Mutating an Antibody Fv Against a Copper-Transporter Domain

The target is the HMA domain of rat copper-transporting ATPase 2.

Target sequence: ATLPLRIDGMHCKSCVLNIEGNIGQLPGVQNIHVSLENKTAQVQYDSSCITPLFLQTAIEALPPGYF

Starting Fv, numbered sequentially along each chain: VH: EVQLVESGGGLVQPGGSLRLSCAASGFILSHYSMNWVRQAPGKGLEWVGEIKNKAGGSTTHYAESVKGRFTISRDDSKNSLYLQMNSLKTEDTAVYYCARGKGWYVAPEPEWDGTDPWGQGTTVTVSS VL: DIVMTQTPLSLSVTPGQPASISCKSSQSLVNDDGFSFLNWVLQKPGQSPQRLIYEVSKRASGVPDRFSGSGSGTDFTLKISRVEAEDVGVYYCMQDYSRWTFGQGTKLEIK

Computed backbone of the complex, before any changes:
Amino acid sequence: ATLPLRIDGMHCKSCVLNIEGNIGQLPGVQNIHVSLENKTAQVQYDSSCITPLFLQTAIEALPPGYF
Amino acid sequence: EVQLVESGGGLVQPGGSLRLSCAASGFILSHYSMNWVRQAPGKGLEWVGEIKNKAGGSTTHYAESVKGRFTISRDDSKNSLYLQMNSLKTEDTAVYYCARGKGWYVAPEPEWDGTDPWGQGTTVTVSS
Amino acid sequence: DIVMTQTPLSLSVTPGQPASISCKSSQSLVNDDGFSFLNWVLQKPGQSPQRLIYEVSKRASGVPDRFSGSGSGTDFTLKISRVEAEDVGVYYCMQDYSRWTFGQGTKLEIK
């Protein structure tokens, strides 16, 4: 399955690396592409292993969420 | 629909106090920094202060003109923002707006629409 | 605080003609990764402010493509290619690089 996401607050290259690195290694995640310019991510995942809500929550928990 | 609604304005004498509220709907308030902005009659926009998002420790900052007299707070259970105004002066007379700032938030929608909501404003009049 | 200076403060335009508003910041609004935090806000008569442009040149949802923003570092411009009657109001530049600050506003009127 493919999950398109919007990520508010993403204004740094380190945000991209952090998201791709941490989310890409989760069980059930097949691929992730993050666009800094468009402030989006595309996640390919196994819907029997992981849910969209879990993916959203996991990204929100990453450190550069201060504002 | 994303919406902000201010309330609590009114007529108050110099030296008095007033508490403004800003009710948010359609988004989780604590994910965003929130701002108070005011506009005196016939004048431009003036930033009053901010509260950072919850992940940022909910720290507050204020314009020098209001520091020590105004306090911003948030109640996450009510999805609401507050402005406590003490020791009010005639120069505090204005329409007060709440406005959403930057946030760290993940949504299933494919595009951010660029719209950050402002409320309709609530009028504070400080007069003898 | 970052000071935002707008010119002109008042502008009277014939419908269908272009308009241009300049904004200068007292320091750069660009972060380490090249994002610039300059916004344009419109307040129509009797209404609340609304964001038109963010990140210098990106239009908010519903904003017509006759509005365009440009600029770099400390110098920014809002252009309206063809002014319409609905465009009347006060235009503010605003930075959200740090604690928000606004320009003085530019009142746009139709001749």
């Amino acid at each position: 399955a493919t999950l398109p996401l919007r990520i508010d607050g993403m204004h740094c290259k380190s945000c991209v690396l952090n998201i791709e690195g941490n989310i890409g290694q989760l069980p059930g995640v097949q691929n992730i592409h993050v666009s800094l310019e468009n402030k989006t991510a595309q996640v390919q995942y196994d819907s029997s292993c992981i849910t969209p809500l879990f993916l959203q929550t996991a990204i929100e928990a990453l450190p550069p969420g201060y504002f | 629909e994303v919406q902000l609604v201010e309330s609590g304005g009114g007529l108050v004498q110099p030296g008095g106090s007033l508490r403004l509220s800003c009710a948010a709907s359609g988004f989780i308030l604590s994910h965003y920094s929130m701002n108070w902005v005011r506009q005196a009659p016939g004048k431009g926009l003036e930033w009053v202060g901010e509260i950072k998002n919850k992940a940022g420790g909910s720290t507050t900052h204020y314009a020098e003109s209001v520091k020590g007299r105004f306090t911003i707070s948030r109640d996450d259970s009510k999805n609401s923002l507050y402005l406590q105004m003490n020791s009010l002066k005639t120069e505090d007379t204005a329409v007060y707006y709440c406005a959403r700032g930057k946030g760290w938030y993940v949504a299933p929608e494919p595009e951010w629409d660029g719209t950050d909501p402002w409320g309709q404003g609530t009028t504070v009049t400080v007069s003898s | 605080d970052i000071v935002m200076t707008q010119t002109p403060l008042s502008l009277s335009v014939t419908p269908g003609q272009p308009a241009s508003i300049s904004c200068k910041s007292s320091q750069s609004l660009v972060n380490d990764d090249g994002f610039s935090f300059l916004n344009w806000v419109l307040q129509k008569p009797g209404q609340s402010p609304q964001r038109l442009i963010y990140e210098v040149s990106k239009r908010a949802s519903g904003v017509p493509d006759r509005f365009s923003g440009s600029g770099s570092g400390t110098d920014f411009t809002l252009k309206i290619s063809r002014v319409e009657a609905e465009d009347v109001g006060v235009y503010y530049c605003m930075q959200d690089y740090s604690r928000w600050t606004f320009g003085q506003g530019t009142k746009l009127e139709i001749k």

All structures and outcomes here are computed predictions, and none has been confirmed by experiment.

Trial 1. The starting Fv, as the parent sequence, receives heavy-chain K102P + Y105V and light-chain F35Y + F37Y. Heavy-chain K102 touches target F67, Y105 pairs its backbone with target D8, and both light-chain phenylalanines meet target H11, with F35 also reaching target L36. Predicted binding is weaker. The heavy-chain replacements keep those contacts and both tyrosines hydrogen-bond to target H11, but light-chain E55 loses its own bond there and Y35 misses target L36. The new bonds may not repay these losses.

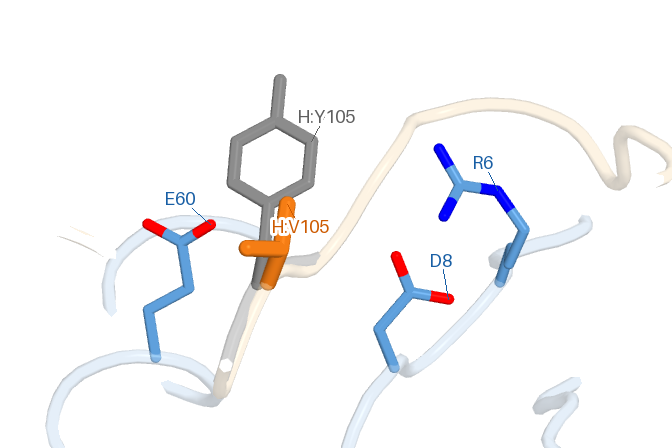
Heavy-chain Y105V near target R6, D8 and E60, with the old side chain gray, the new one orange and target residues blue. Here and below, any dashes link polar atoms that lie close in one sampled model; a bond that most other predictions lack is treated as absent in the text.

Trial 2. Heavy-chain E111D shortens an acidic side chain that only grazes target R6. Predicted binding is essentially unchanged, and the parent sequence stays. D111 has no steady partner, suggesting that the length of this side chain matters little.

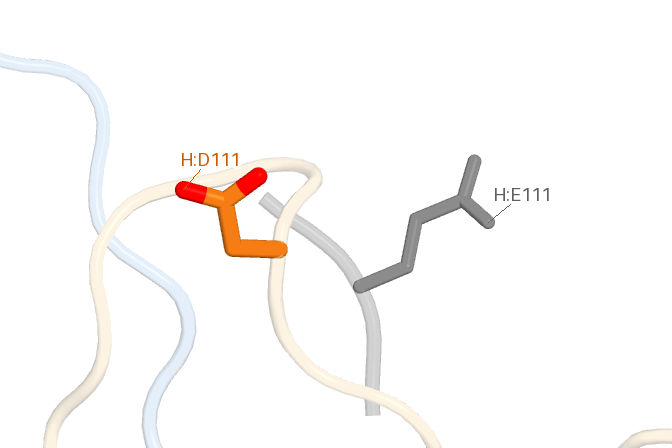
Heavy-chain E111D, with the old binder overlaid on the new pose and no target residue close enough to draw.

Trial 3. Heavy-chain E111Y + W112Q alters two residues beside target R6, while light-chain F35D + F37S removes the rings against target H11. The combination is predicted to diminish binding. No reliable pose emerges, so the loss of aromatic packing is only a plausible explanation.

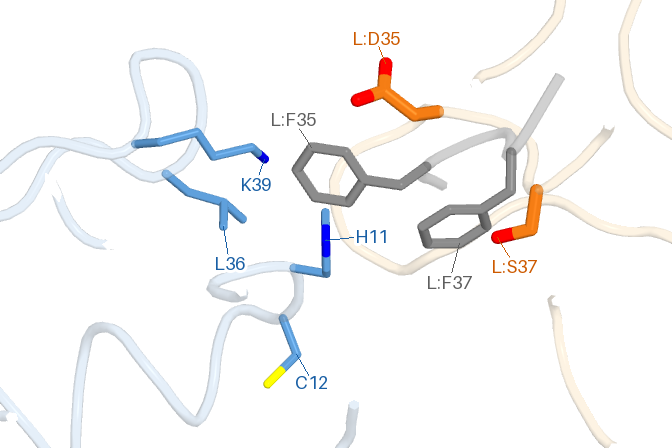
Light-chain F35D + F37S with target H11, C12, L36 and K39.

Trial 4. The mutations are heavy-chain Y32N + K102R + W104L + Y105I. Y32 has no steady contact, K102 meets target F67, Y105 meets target D8, and W104 nestles among target I7, G9, M10, I19, E60, P64 and G65. By the model, this variant is far less likely to bind. Its placement is uncertain. Leucine may fill the tryptophan's broad site poorly, though the other mutations could contribute.

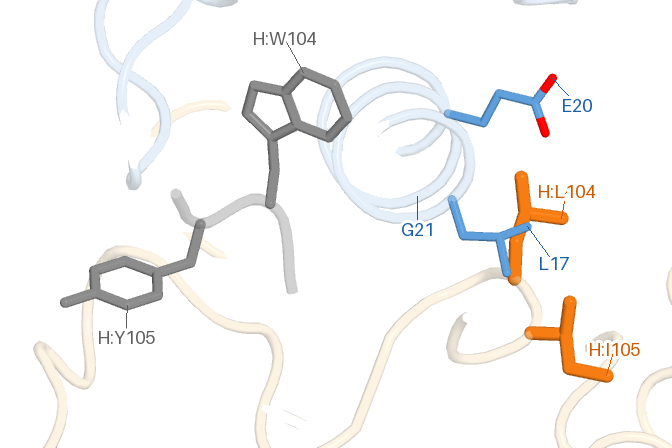
Heavy-chain W104L + Y105I with target L17, E20 and G21, the old binder overlaid on the new pose.

Trial 5. Heavy-chain S33L + G103I enlarges two small residues that skim target F67. Light-chain D33Y + F35T also replaces residues touching target C12 and K13, and target H11 and L36, respectively. Predicted binding is much weaker. The model finds no dependable arrangement, perhaps because added bulk crowds the interface while a useful ring is lost.

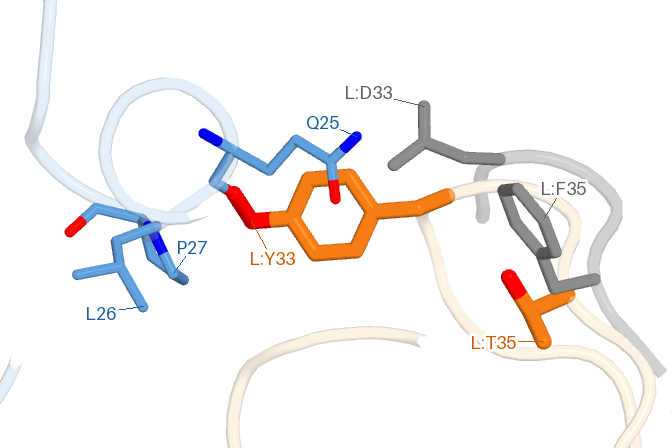
Light-chain D33Y + F35T with target Q25, L26 and P27, the old binder overlaid on the new pose.

Trial 6. Heavy-chain G56Y replaces a CDR-H2 glycine that just brushes target Y66. The mutation is predicted to boost binding and enters the parent sequence. Y56 hydrogen-bonds to the backbone of target P64, and heavy-chain E109 gains contact with target P4. The tyrosine probably spans a gap to this target loop that glycine cannot.

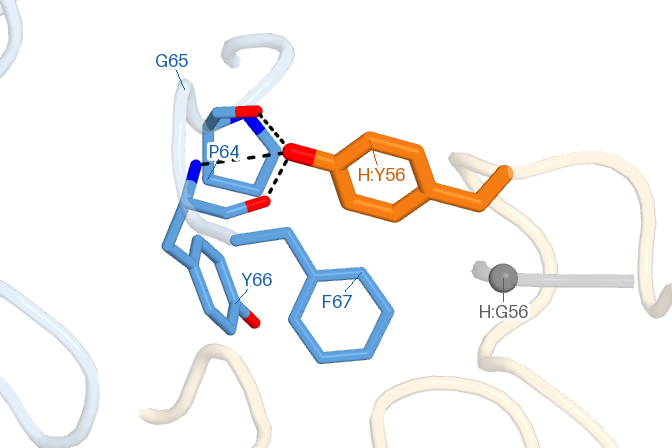
Heavy-chain G56Y beside target P64, G65, Y66 and F67.

Trial 7. Heavy-chain K102R + V106Y + A107Y accompanies light-chain E55S. K102 now touches target Y66, V106 sits among target L5, I7, Q56, I59 and E60, A107 pairs backbones with target R6, and E55 bonds to target H11 and K39. Predicted binding falls sharply. No trustworthy pose results. Tyrosine may be too large for the valine's site, and serine cannot keep the salt bridge to target K39.

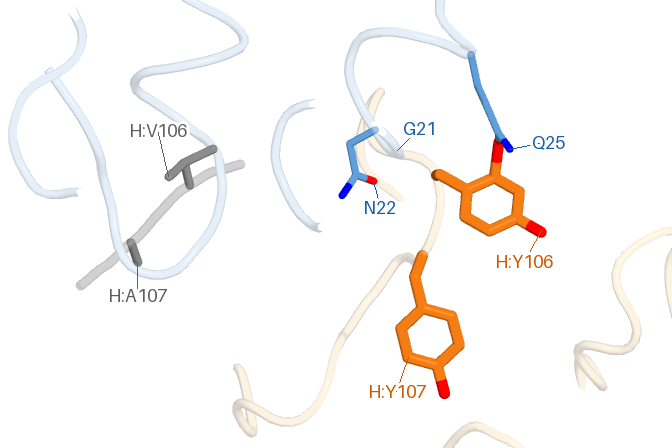
Heavy-chain V106Y + A107Y with target G21, N22 and Q25, the old binder overlaid on the new pose.

Trial 8. Heavy-chain K102R alone changes the CDR-H3 lysine lying against target Y66. The variant is less likely to bind, by the model. R102 only grazes target H11 and F67. Heavy-chain D113 gains a salt bridge to target R6, but heavy-chain E109 and W112 lose contact with target P4 and R6, respectively. Even with charge preserved, the swap seems to unsettle the loop.

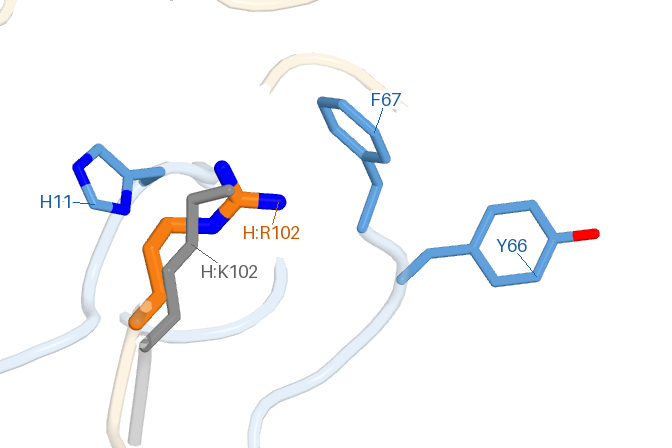
Heavy-chain K102R near target H11, Y66 and F67.

Trial 9. Heavy-chain H31K + Y32F + K102R comes with light-chain A60D. H31 rests on target E60, Y32 brushes target D8, K102 touches target Y66, and A60 has no steady partner. Predicted binding is slightly stronger, and all four mutations are carried forward. K31 forms a salt bridge with target E60, while the other new residues make little or no contact. That charge pair may offset the arginine's earlier cost, although its effect is not isolated.

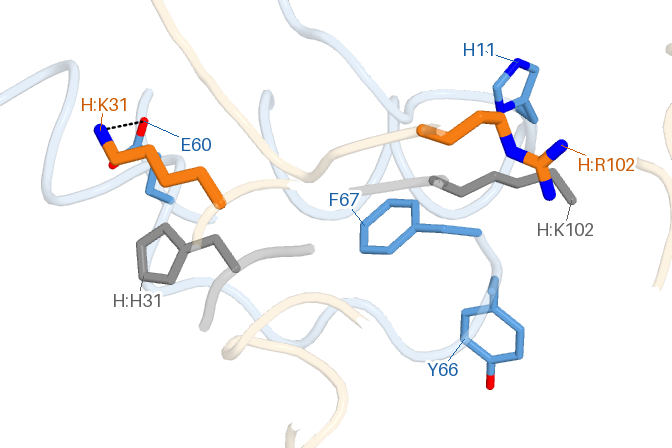
Heavy-chain H31K + K102R with target H11, E60, Y66 and F67.

Trial 10. Light-chain F35Y adds a hydroxyl to the CDR-L1 ring against target H11 and L36. This is predicted to diminish binding greatly. The complex cannot be placed with confidence. The hydroxyl may be hard to accommodate here, though the same tyrosine finds a pose in trial 1, so its surroundings probably matter.

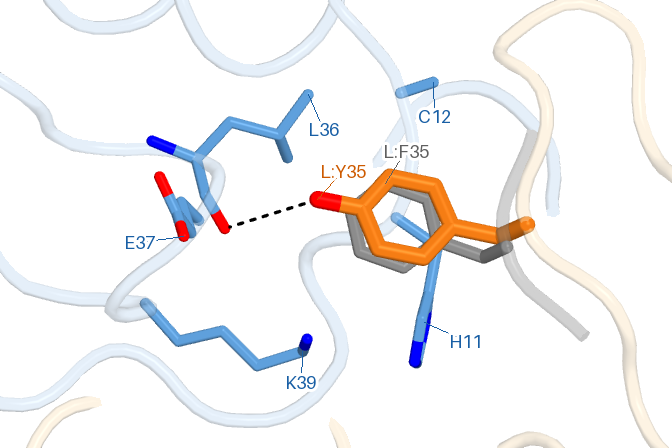
Light-chain F35Y with target H11, C12, L36, E37 and K39.

Trial 11. Light-chain F35S exchanges that same ring, the partner of target H11 and L36, for a small polar group. By the model, binding becomes far less likely. S35 makes no lasting contact, and nearby light-chain N31 and D33 lose contacts with target H11 and C12. The ring apparently helps seat the surrounding loop.

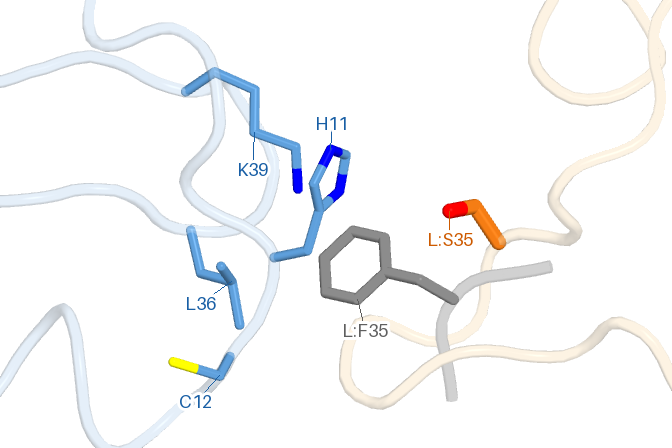
Light-chain F35S with target H11, C12, L36 and K39.

Trial 12. Heavy-chain P110D replaces a CDR-H3 proline that has no steady target contact. Predicted binding is stronger, and the mutation joins the parent sequence. D110 also lacks a partner, although heavy-chain R102 now lies against target F67. The contacts do not clearly explain the gain; removing proline's backbone constraint may let the loop settle better.

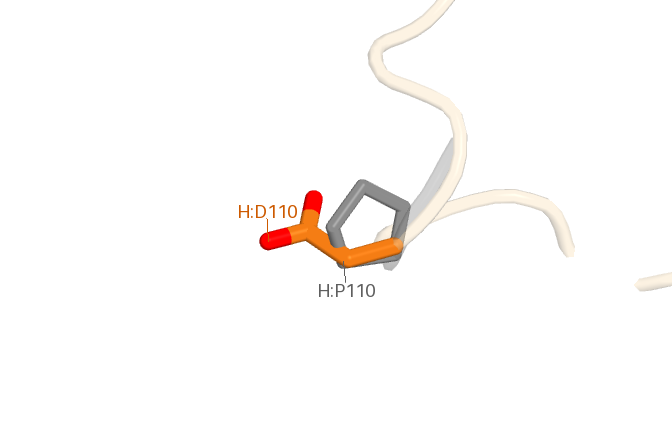
Heavy-chain P110D, with no target residue close enough to draw.

Trial 13. Heavy-chain E109D shortens a residue that pairs backbones with target P4 and lies along target P4, L5 and R6. Predicted binding holds about level, so the parent sequence keeps glutamate. D109 preserves those contacts and adds a salt bridge to target R6. The backbone pairing may matter more than which acid is present.

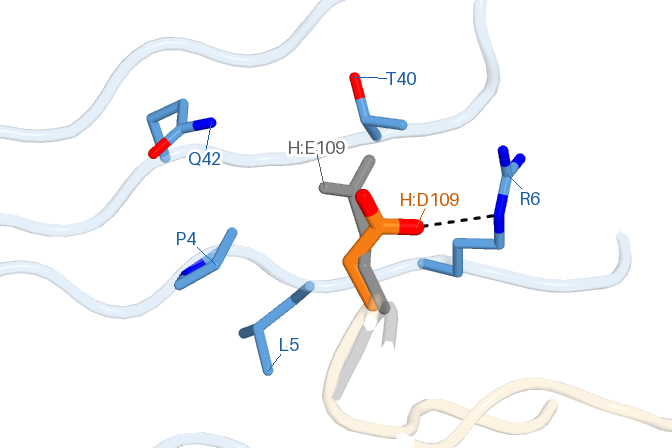
Heavy-chain E109D with target P4, L5, R6, T40 and Q42.

Trial 14. Heavy-chain R102W + Y105E + A107F and light-chain D33Y change residues that touch, in order, target F67, D8, R6, and C12 with K13. The set is predicted to diminish binding severely. The new rings all find packing partners and the backbone pairing survives, but E105 sits close to target E60, and heavy-chain W104 loses its bond to the target L62 backbone. Repulsion between the glutamates is one possible cause.

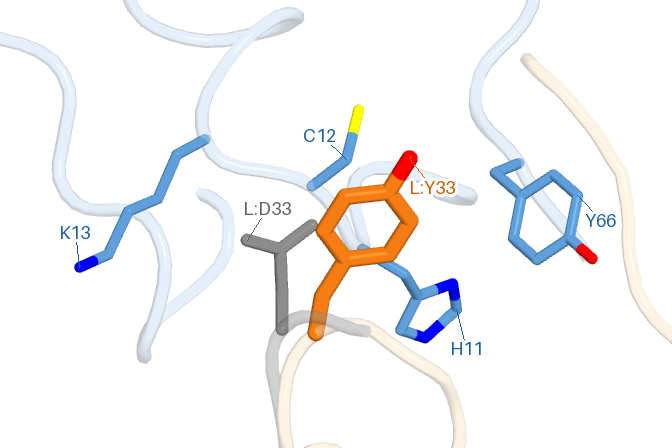
Light-chain D33Y with target H11, C12, K13 and Y66.

Trial 15. Light-chain F35L puts an aliphatic side chain where the ring meets target H11 and L36. Predicted binding is weaker. Leucine keeps both contacts, while heavy-chain K31 loses its salt bridge and heavy-chain Y56 loses some packing. Hydrophobic character seems to replace only part of what the flat ring provides.

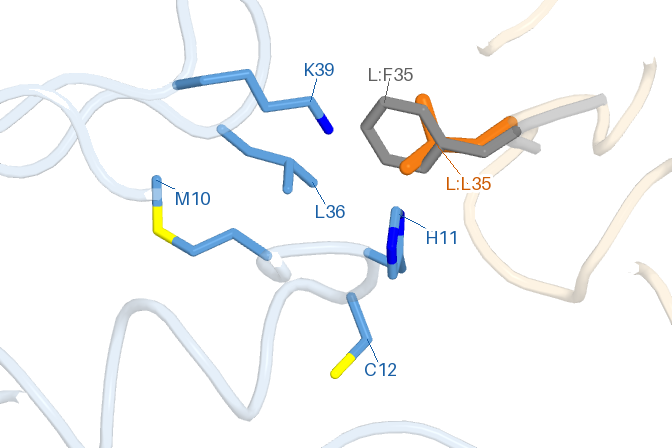
Light-chain F35L with target M10, H11, C12, L36 and K39.

Trial 16. Heavy-chain R102K restores lysine where arginine now touches target F67. Predicted binding is probably weaker, and arginine stays. Lysine keeps that contact, but heavy-chain Y56 and W104 both lose their packing against target P64. Read beside trial 8, this suggests that the preferred residue depends on the rest of the sequence.

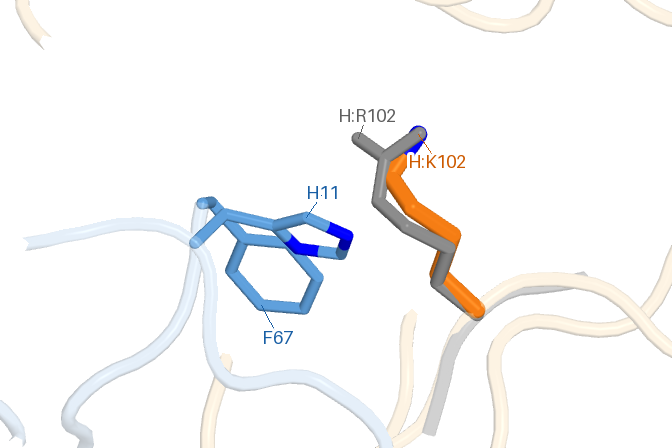
Heavy-chain R102K near target H11 and F67.

Trial 17. Heavy-chain K31H + F32R + S33T is combined with light-chain D33F. K31 forms the salt bridge to target E60, its two neighbors make little or no contact, and light-chain D33 touches target C12 and K13. The model rates this variant much less likely to bind. Without a dependable pose the cause is unclear, though giving up the charge pair and enlarging the aspartate are both candidates.

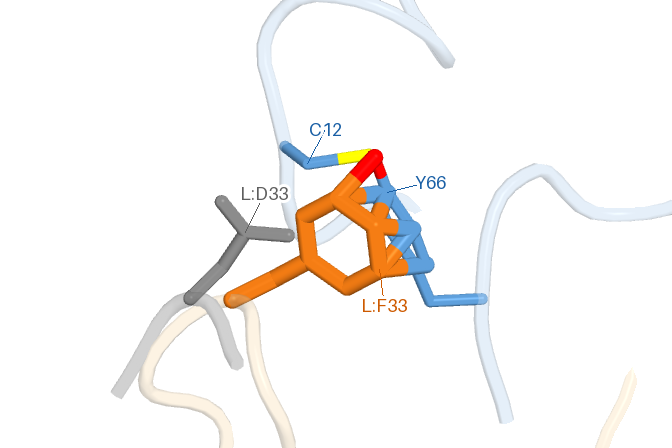
Light-chain D33F with target C12 and Y66, the old binder overlaid on the new pose.

Trial 18. Heavy-chain R102P + W112Y accompanies light-chain F35N + F37L. R102 touches target F67, W112 covers target R6 and D8, and both phenylalanines meet target H11. Predicted binding is far weaker. The heavy-chain replacements keep their partners, and Y112 adds a hydrogen bond to target D8, but neither light-chain replacement holds a contact. Lost packing around target H11 is the likeliest cause, consistent with trial 11.

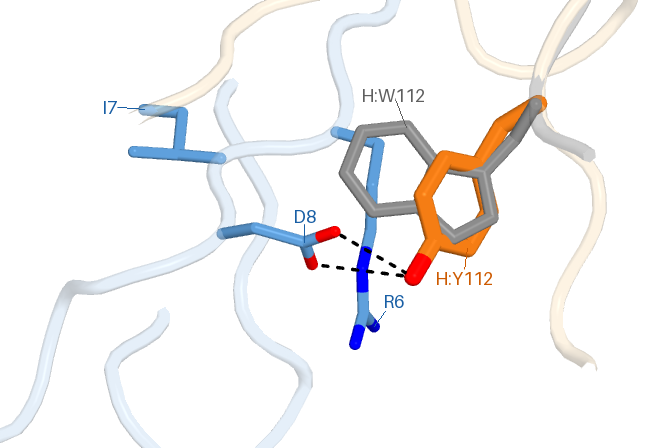
Heavy-chain W112Y with target R6, I7 and D8.

Trial 19. The mutations are heavy-chain K31R + R102K + D110E and light-chain R99P. K31 pairs with target E60, R102 touches target F67, and the other two lack steady contacts. Predicted binding is about the same, and the parent sequence is retained. R31 keeps the salt bridge and also reaches target T57 and A61, K102 still meets target F67, and heavy-chain W104 exchanges some partners. Gains and losses may cancel.

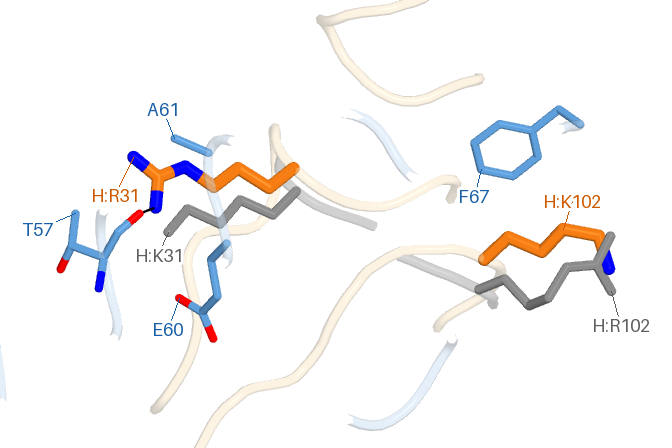
Heavy-chain K31R + R102K with target T57, E60, A61 and F67, the old binder overlaid on the new pose.

The best design comes from trial 12 and carries heavy-chain H31K + Y32F + G56Y + K102R + P110D with light-chain A60D. Its predicted binding is far stronger than that of the starting Fv, and its interface is modelled with moderate confidence.

Final sequence: VH: EVQLVESGGGLVQPGGSLRLSCAASGFILSKFSMNWVRQAPGKGLEWVGEIKNKAYGSTTHYAESVKGRFTISRDDSKNSLYLQMNSLKTEDTAVYYCARGRGWYVAPEDEWDGTDPWGQGTTVTVSS VL: DIVMTQTPLSLSVTPGQPASISCKSSQSLVNDDGFSFLNWVLQKPGQSPQRLIYEVSKRDSGVPDRFSGSGSGTDFTLKISRVEAEDVGVYYCMQDYSRWTFGQGTKLEIK

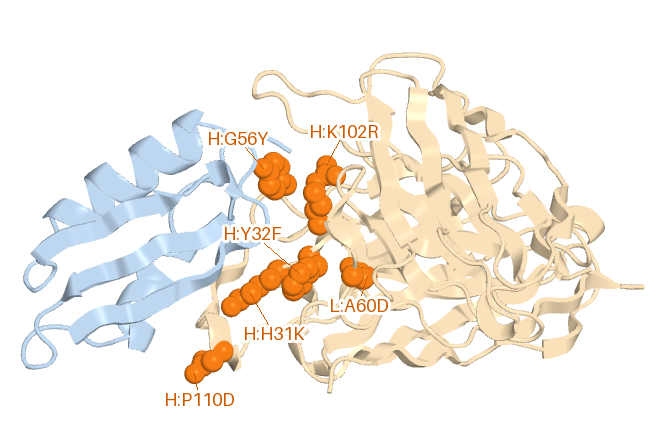
The whole final complex, with the target pale blue, the binder pale orange and side chains that differ from the start as orange spheres.

The predictions favor a binder whose CDR-H3 runs along the target strand, with heavy-chain Y105, A107 and E109 pairing backbones with target D8, R6 and P4. Beside them, the large ring of heavy-chain W104 and the compact, hydrophobic V106 lie against target I7 and E60, although neither is tested alone. The model also favors tyrosine at heavy-chain 56 to reach the target loop from P64 to F67, aspartate over proline at heavy-chain 110 and, less certainly, a positive side chain at heavy-chain 31 opposite target E60.

On the light chain, the favored arrangement sets F35 and F37 against target H11 and pairs E55 with target K39. The clearest preference is phenylalanine at light-chain 35, where leucine lowers predicted binding and serine or tyrosine lowers it greatly. The combined mutations suggest also avoiding a smaller residue at heavy-chain 104, an acid at heavy-chain 105, and added bulk at heavy-chain 103, 106 and 107 or light-chain 33.